A methionine at the very start of the chain marks this site on phosphocarrier protein HPr, from the Terrabacteria group. It leads into an exposed strand that lies beside a helix. Our binder is a nanobody, numbered sequentially along its chain. Every structure and outcome here is a computed prediction, and nothing has been measured in an assay.

Target: MRVETIIKHEIGLHARPAAMFVQSASKYQADICVTYNGKEANGKSLLSVLGLGITKNAPITIHAVGQDSQAALQELQALIDGNFGE

Starting nanobody: QVQLVESGGGLVQPGGSLRLSCAASGFTSDIKIMAWFRQAPGKEREGVSWLNIRSGIKTYVDSVKDRFTISRHNANNTVYLQMNMLKPEDTAIYYCAAARSRSLIFQPEGYDYWGQGTQVTVSS

Here is the predicted structure of the unmutated complex.
Amino acid sequence: MRVETIIKHEIGLHARPAAMFVQSASKYQADICVTYNGKEANGKSLLSVLGLGITKNAPITIHAVGQDSQAALQELQALIDGNFGE
Amino acid sequence: QVQLVESGGGLVQPGGSLRLSCAASGFTSDIKIMAWFRQAPGKEREGVSWLNIRSGIKTYVDSVKDRFTISRHNANNTVYLQMNMLKPEDTAIYYCAAARSRSLIFQPEGYDYWGQGTQVTVSS
């Protein structure tokens, strides 16, 4: 399953938002990949996610594959929709 | 109450394109998610694509990746599904659905309102 969204957080997907994303993704067995500007990162690796350089208003794709991929994407969508609790 | 009316279905050759429309009317202010589901003969109704109304988040199943695009026209309260590079496996009745909750959004059980469906047939 594939999610297309825009990161609205003022600092993009860095610091606490990135840590929250990775922590949520790591709960699931599904493979989770984040894509930005043609670059891909393991969504369970904080260093890889930070390396994407996702800024405010960045369009990203999240791809999840696995038996729990729907549950994973439901949590990640809720996190992004709630602007990482802010 | 919310009413959903699908249109745009039909018969198309493999590789062809169709654009489905879902017109929503009534008290739509509580709708959080709009989605497209499909049901092929002898199969369970399955999700195809989802749109979060507030955030604009779009979700797709892998079988339609890069072929289908969900979109919304705010002025008309209409959600679209652009279907390109159609395959015989895409043959199904396509249903528009709307949910007032973000719980169980990938499952039919999470949806409060359903259209009557529009037939899409992909055949040579």
């Amino acid at each position: 399953m594939r999610v297309e969204t825009i990161i609205k957080h003022e600092i993009g997907l860095h610091a606490r938002p990135a840590a929250m994303f990775v922590q949520s993704a790591s709960k699931y067995q599904a493979d989770i990949c984040v894509t930005y500007n043609g670059k891909e990162a393991n969504g369970k690796s904080l260093l890889s996610v930070l390396g994407l350089g996702i800024t405010k208003n960045a369009p990203i794709t999240i791809h999840a594959v696995g038996q729990d991929s729907q549950a994973a994407l439901q949590e990640l969508q809720a996190l992004i929709d709630g602007n990482f609790g802010e | 109450q919310v009413q959903l009316v699908e249109s745009g279905g039909g018969l198309v050759q493999p590789g062809g394109s169709l654009r489905l429309s879902c017109a929503a009317s009534g008290f739509t202010s509580d709708i959080k998610i709009m989605a497209w589901f499909r049901q092929a003969p002898g199969k369970e109704r399955e999700g195809v694509s989802w749109l979060n109304i507030r955030s604009g988040i779009k979700t797709y199943v892998d079988s339609v990746k890069d072929r289908f695009t969900i979109s919304r026209h705010n002025a008309n309260n209409t959600v679209y599904l652009q279907m390109n590079m159609l395959k015989p496996e895409d043959t199904a009745i396509y249903y528009c659905a709307a949910a007032r909750s973000r719980s169980l959004i990938f499952q039919p059980e999470g949806y409060d309102y359903w259209g009557q469906g529009t037939q899409v047939t992909v055949s040579s």

In the starting model, the binder's Lys58 and Tyr60 pair backbone to backbone with the target's Glu4 and Arg2, while CDR2 and CDR3 reach the helix. Each step modifies the running best, initially this design. Substituted residues are always the binder's, and the partners they touch are the target's.

Does the Asn52→Arg + Ile57→Met + Thr59→Trp + Ile105→Gln variant outperform the running best at binding? Ile57 rests against Thr5, Gln77, Ile80 and Asp81, and Thr59 touches Val3 and hydrogen-bonds to Gln77. Asn52 grazes Asp81, and Ile105 brushes Gln74 and Gln77.

Prediction: No, it underperforms badly, with no reliable placement on the target. Tryptophan may crowd the space between strand and helix, but any of the substitutions could be responsible.

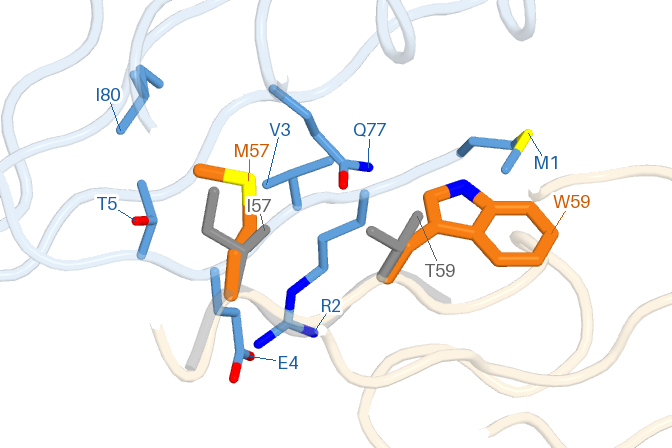
Ile57→Met and Thr59→Trp overlaid on the earlier pose near Val3, Thr5 and Gln77, with old side chains gray, new ones orange and target residues blue. Here and below, any dashes link polar atoms that lie close in one sampled model; only those that persist from model to model count as bonds in the text.

If Ser55→Thr + Ile57→Arg + Arg102→Gly + Phe106→Trp went in, would the complex be more or less stable? Ser55 hydrogen-bonds to Asp81. Arg102 forms a salt bridge with Asp81 and a backbone hydrogen bond to Gln74, and Phe106 lies against Met1, Gln70, Leu73 and Gln74.

Prediction: Much less stable, and the docking is uncertain. Glycine cannot keep the salt bridge, and two well-packed side chains grow, so there are several plausible causes.

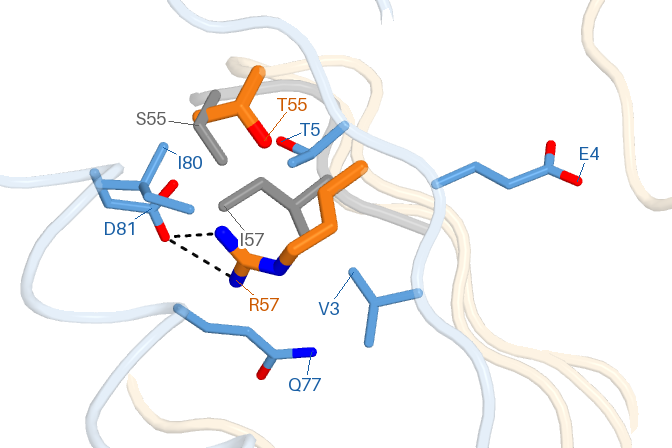
Ile57→Arg and Ser55→Thr near Thr5, Gln77, Ile80 and Asp81.

Is this binder improved by Lys58→Ile + Thr59→Arg? Lys58 pairs with Glu4 through its backbone, next to Thr59's contact with Val3.

Prediction: It appears not; binding worsens sharply, and no dependable pose emerges. Isoleucine could keep the backbone pairing, while arginine may bring an unwelcome charge to nonpolar Val3, though neither is tested alone.

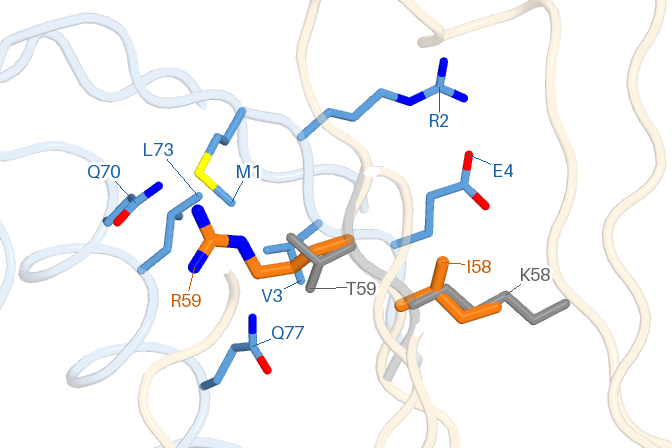
Thr59→Arg and Lys58→Ile overlaid near Val3, Glu4 and Gln77.

Does Arg54→Leu + Ser55→Asn + Gly56→Arg + Phe106→Tyr outperform the running best? Arg54 and Ser55 both bond to Asp81, Gly56 skims Glu4, and Phe106 covers Met1 and the helix.

Prediction: No, it falls far behind, without a trustworthy pose. Losing Arg54's salt bridge or adding a hydroxyl near Leu73 might each contribute.

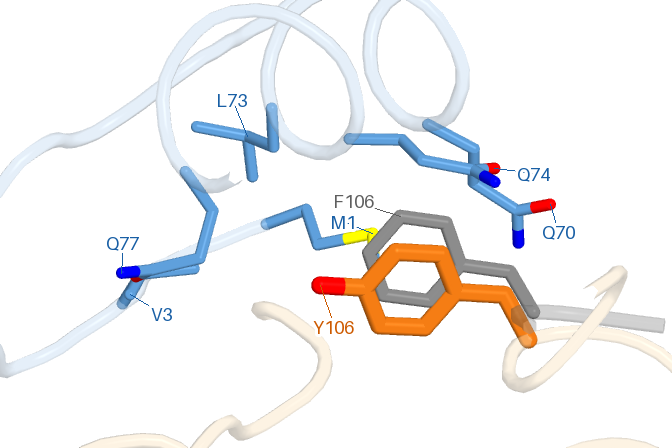
Phe106→Tyr near Met1, Gln70, Leu73 and Gln74.

Would Arg54→His + Ile105→Leu make the complex more or less stable? Arg54 pairs with Asp81, while Ile105 only brushes the helix.

Prediction: Far less stable, with the binder's position unresolved. Histidine, shorter and mostly neutral, is probably a poor partner for Asp81, but the leucine may also matter.

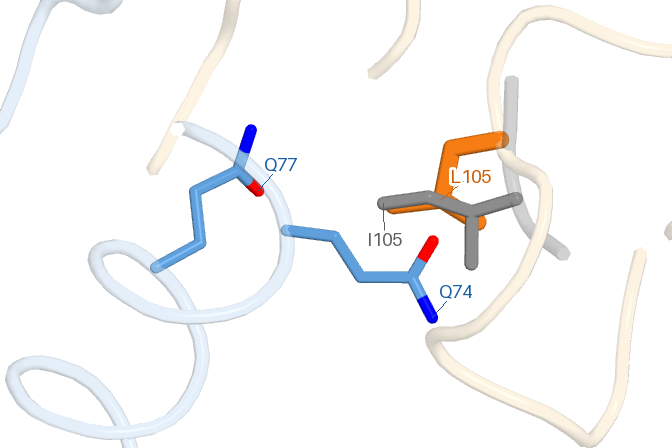
Ile105→Leu overlaid near Gln74 and Gln77.

Is the binder improved by Ile57→Phe + Ser103→Thr + Ile105→Ala + Phe106→Met? Ile57 and Phe106 provide much of the packing, whereas Ser103 and Ile105 just reach Gln74.

Prediction: It appears not; binding is much worse, and no convincing complex forms. Reshaping both packing residues at once may spoil the fit.

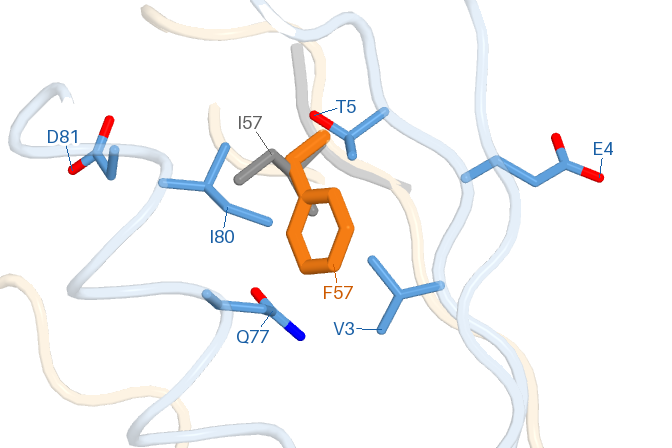
Ile57→Phe overlaid near Thr5, Gln77, Ile80 and Asp81.

Does Gly56→Asn alone outperform the running best? This glycine makes only glancing contact with Glu4.

Prediction: No, it underperforms by a wide margin and finds no settled pose. The contacts do not explain this; perhaps the CDR2 turn needs backbone angles that glycine adopts most easily.

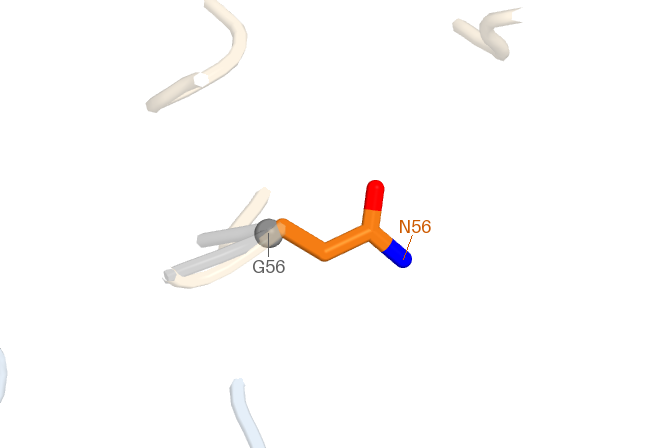
Gly56→Asn overlaid on the earlier pose, with no target residue close enough to draw.

With Ile105→Gln by itself, would the complex be more or less stable? Ile105 sits at the rim, skimming Gln74 and Gln77.

Prediction: Much less stable, with no reliable docking. Such light contacts offer no clear reason.

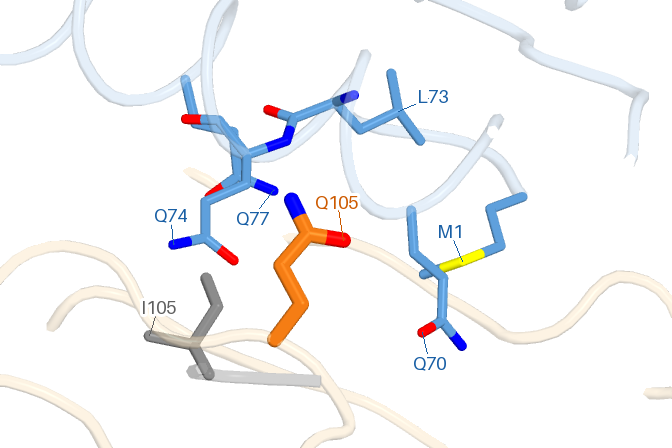
Ile105→Gln overlaid near Gln70, Gln74 and Gln77.

Is the binder improved by Gly56→Tyr + Ala99→Ser + Ile105→Leu + Gln107→Glu? Ala99 has no lasting target contact, Gln107 grazes Gln70, and Gly56 and Ile105 are likewise peripheral.

Prediction: It appears not; binding drops steeply and the pose is uncertain. Replacing Gly56 may again disturb the turn, although the other substitutions cannot be cleared.

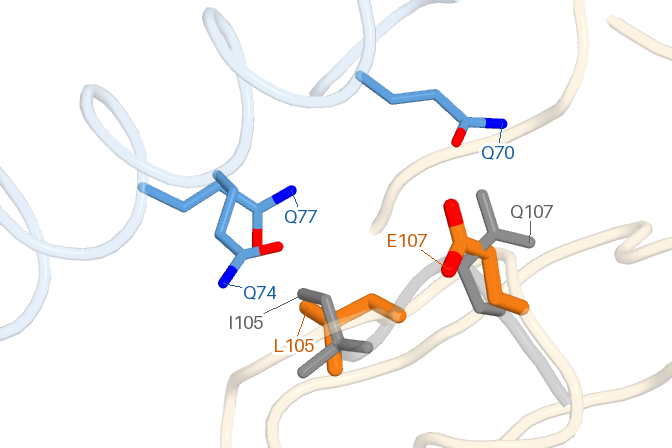
Ile105→Leu and Gln107→Glu overlaid near Gln70, Gln74 and Gln77.

Does Ser55→Asp + Ile57→Phe + Leu104→Asp + Phe106→Trp outperform the running best? Ser55 and Ile57 both meet Asp81, Leu104 brushes Gln74, and Phe106 packs beside Met1.

Prediction: No, it does far worse, lacking a credible pose. An aspartate beside Asp81 invites repulsion, and the larger rings may not fit.

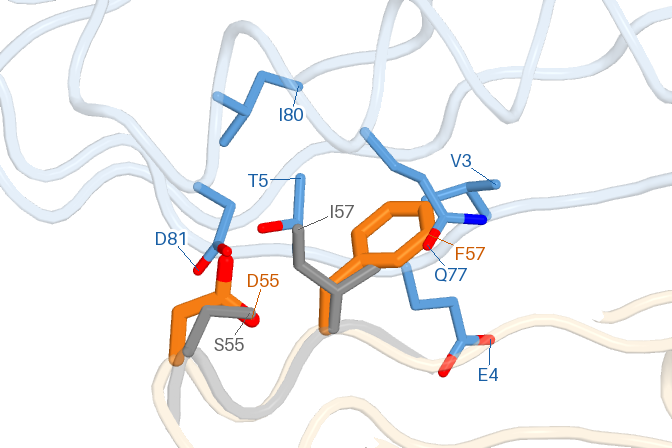
Ile57→Phe and Ser55→Asp overlaid near Gln77, Ile80 and Asp81.

Would Ile57→Val + Phe106→Leu leave the complex more or less stable? The old residues pack at separate spots, Ile57 around Ile80 and Phe106 around Leu73.

Prediction: Far less stable, with no firm placement. Both replacements remain hydrophobic, so shape probably matters, perhaps especially the flat ring at 106.

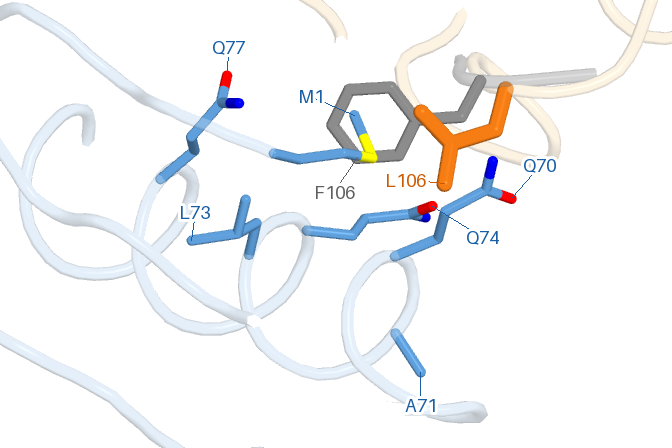
Phe106→Leu overlaid near Met1, Gln70, Leu73 and Gln74.

Is the binder improved by Ser55→His? The small serine sits against Asp81 and hydrogen-bonds to it.

Prediction: It appears not; binding worsens greatly, and the pose is unreliable. There may be too little room here for a ring.

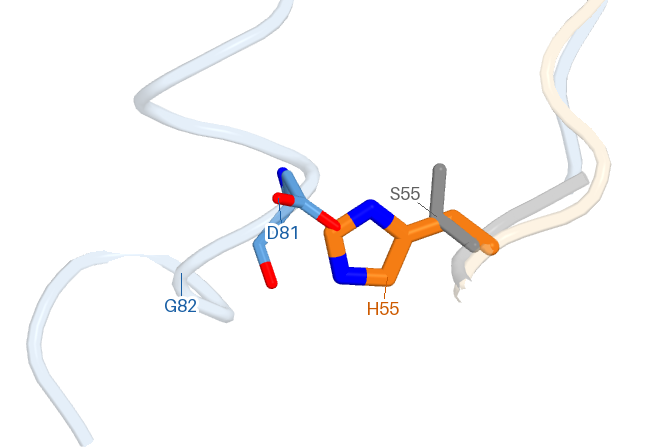
Ser55→His overlaid near Asp81 and Gly82.

Does Ile57→Ala + Thr59→Phe outperform the running best? Ile57 spans Thr5, Gln77, Ile80 and Asp81, while Thr59 touches Val3 and hydrogen-bonds to Gln77.

Prediction: Yes, it outperforms by a large margin and becomes the running best. Phe59 packs against Val3, Leu73 and Gln77, and Ala57 keeps only Gln77. Elsewhere, Ser55's packing on Asp81, Arg102's salt bridge and Phe106's contact with Leu73 disappear. The ring plausibly fills a nonpolar groove between strand and helix, with alanine making room, but neither substitution is tested alone on the starting design.

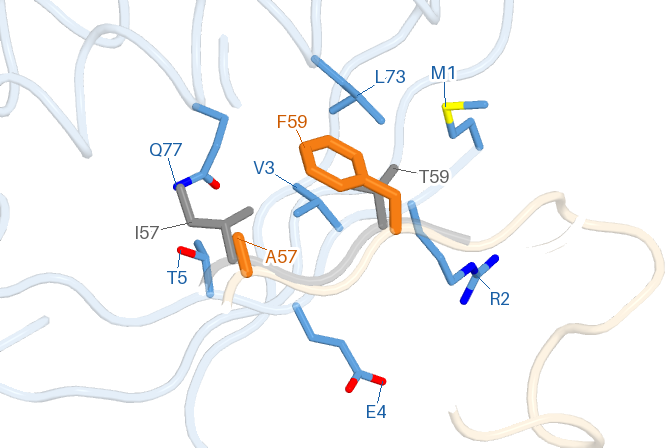
Ile57→Ala and Thr59→Phe near Val3, Thr5, Leu73 and Gln77.

If Phe59→Leu went in next, would the complex be more or less stable? Phe59 now bridges Val3, Leu73 and Gln77.

Prediction: Much less stable, with no dependable pose, so phenylalanine stays. Leucine is probably too small or wrongly shaped to span the groove.

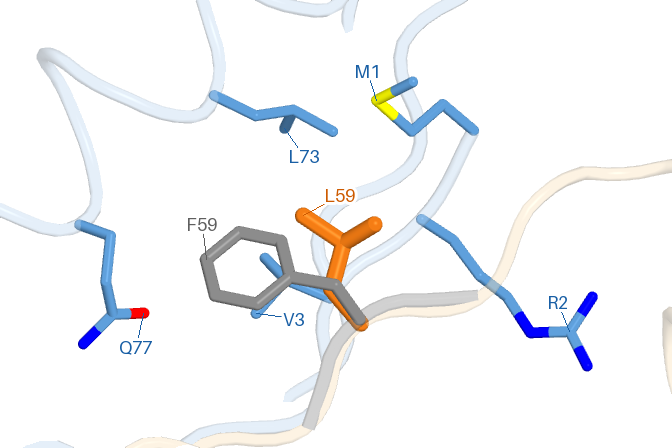
Phe59→Leu near Val3, Leu73 and Gln77.

Is the running best improved by Ile105→Gln? In this background, Ile105 has no consistent target contact.

Prediction: It appears so; binding improves, and the substitution is kept. Gln105 only grazes Gln74, which hardly explains the gain. The same substitution badly hurt the starting design, so its effect seems to depend on the rest of the interface.

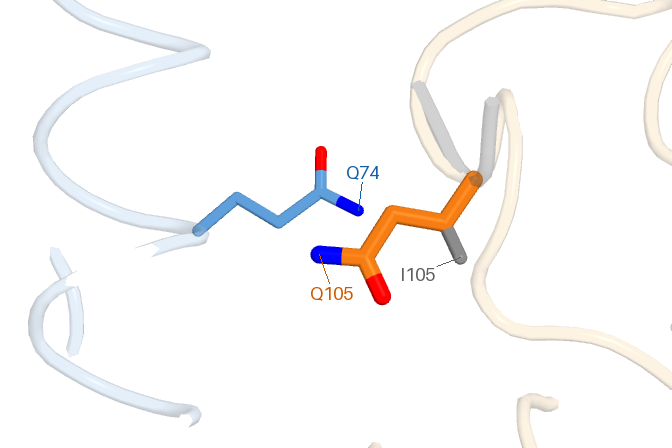
Ile105→Gln near Gln74.

Does Phe106→Met outperform the running best? Phe106 currently rests on Met1 and Gln70.

Prediction: No, it underperforms severely, with no well-defined docking, and is dropped. A flexible chain probably cannot replace the ring's broad face. Tryptophan and tyrosine also appeared only in losing combinations, so the size of the ring may matter too.

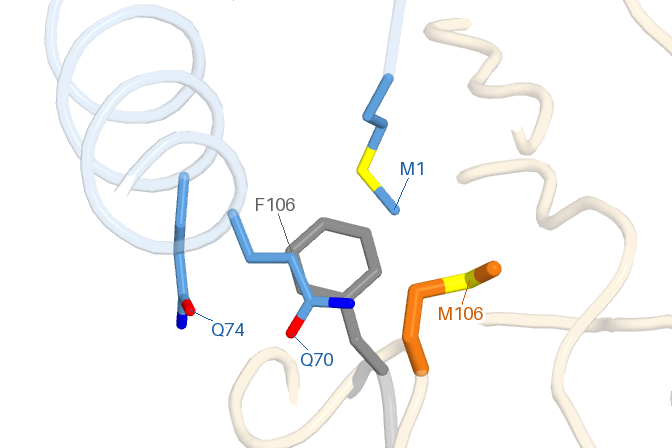
Phe106→Met overlaid near Met1, Gln70 and Gln74.

Would Asp30→Ser + Arg54→Lys + Ser55→Gly + Arg102→Lys make the complex more or less stable? Asp30 and, by now, Arg54 have no persistent target contact. Ser55 hydrogen-bonds to Asp81, and Arg102's backbone bonds to Gln74.

Prediction: More stable, and the substitutions are kept. Lys102 retains the backbone bond and forms a salt bridge with Asp81. Gly55 brushes Lys8, Ser30 and Lys54 make no lasting contact, and a hydrogen bond from the binder's Asn52 to Asp81 is lost. The restored charge pair is a plausible reason, though no variant isolates it.

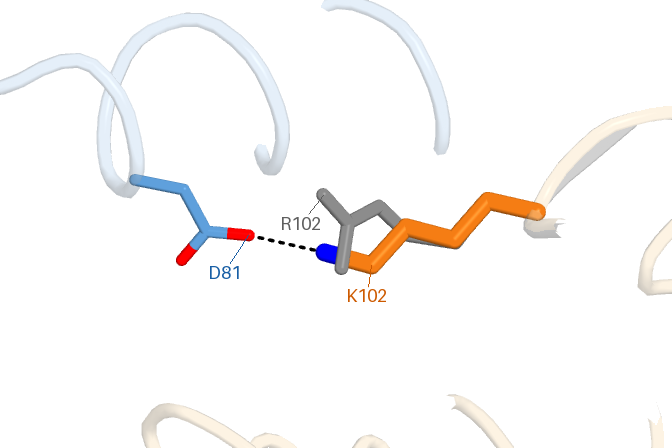
Arg102→Lys near Asp81.

The best design overall carries Asp30→Ser + Arg54→Lys + Ser55→Gly + Ile57→Ala + Thr59→Phe + Arg102→Lys + Ile105→Gln. It is predicted to bind far better than the start, with a confidently modelled interface.

Final nanobody: QVQLVESGGGLVQPGGSLRLSCAASGFTSSIKIMAWFRQAPGKEREGVSWLNIKGGAKFYVDSVKDRFTISRHNANNTVYLQMNMLKPEDTAIYYCAAARSKSLQFQPEGYDYWGQGTQVTVSS

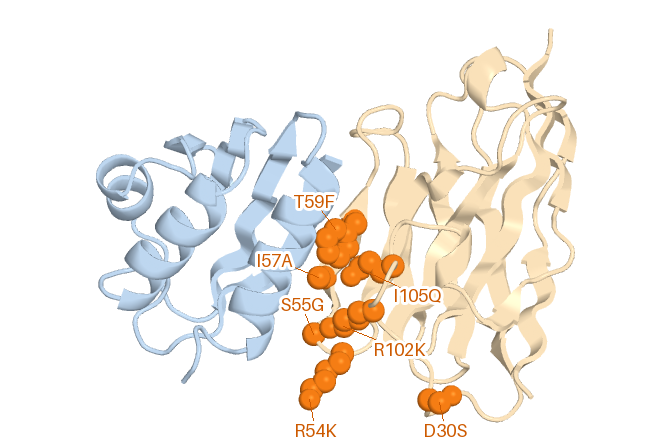
The whole final complex, with the target pale blue, the binder pale orange and side chains that differ from the start as orange spheres.

So what does this target want? The predictions favor a binder that pairs with its exposed strand, through the backbones of Lys58 and Tyr60, while the binder's Trp50 covers Met1 and its Asp62 hydrogen-bonds to Met1 and His63. They favor phenylalanine at 59, across the target's Val3, Leu73 and Gln77, with a small alanine at 57, and another phenylalanine at 106 against Met1 and Gln70. Along the helix, they favor lysine at 102 facing Asp81 and glutamine at 107 bonding to Gln70, with glutamine at 105 helping only after 57 and 59 have changed.

The predictions argue against trading either phenylalanine for an aliphatic side chain, replacing Gly56, or putting bulk at 55. Large residues at 57 and an acid facing Asp81 also look unpromising, though those were tried only in combination.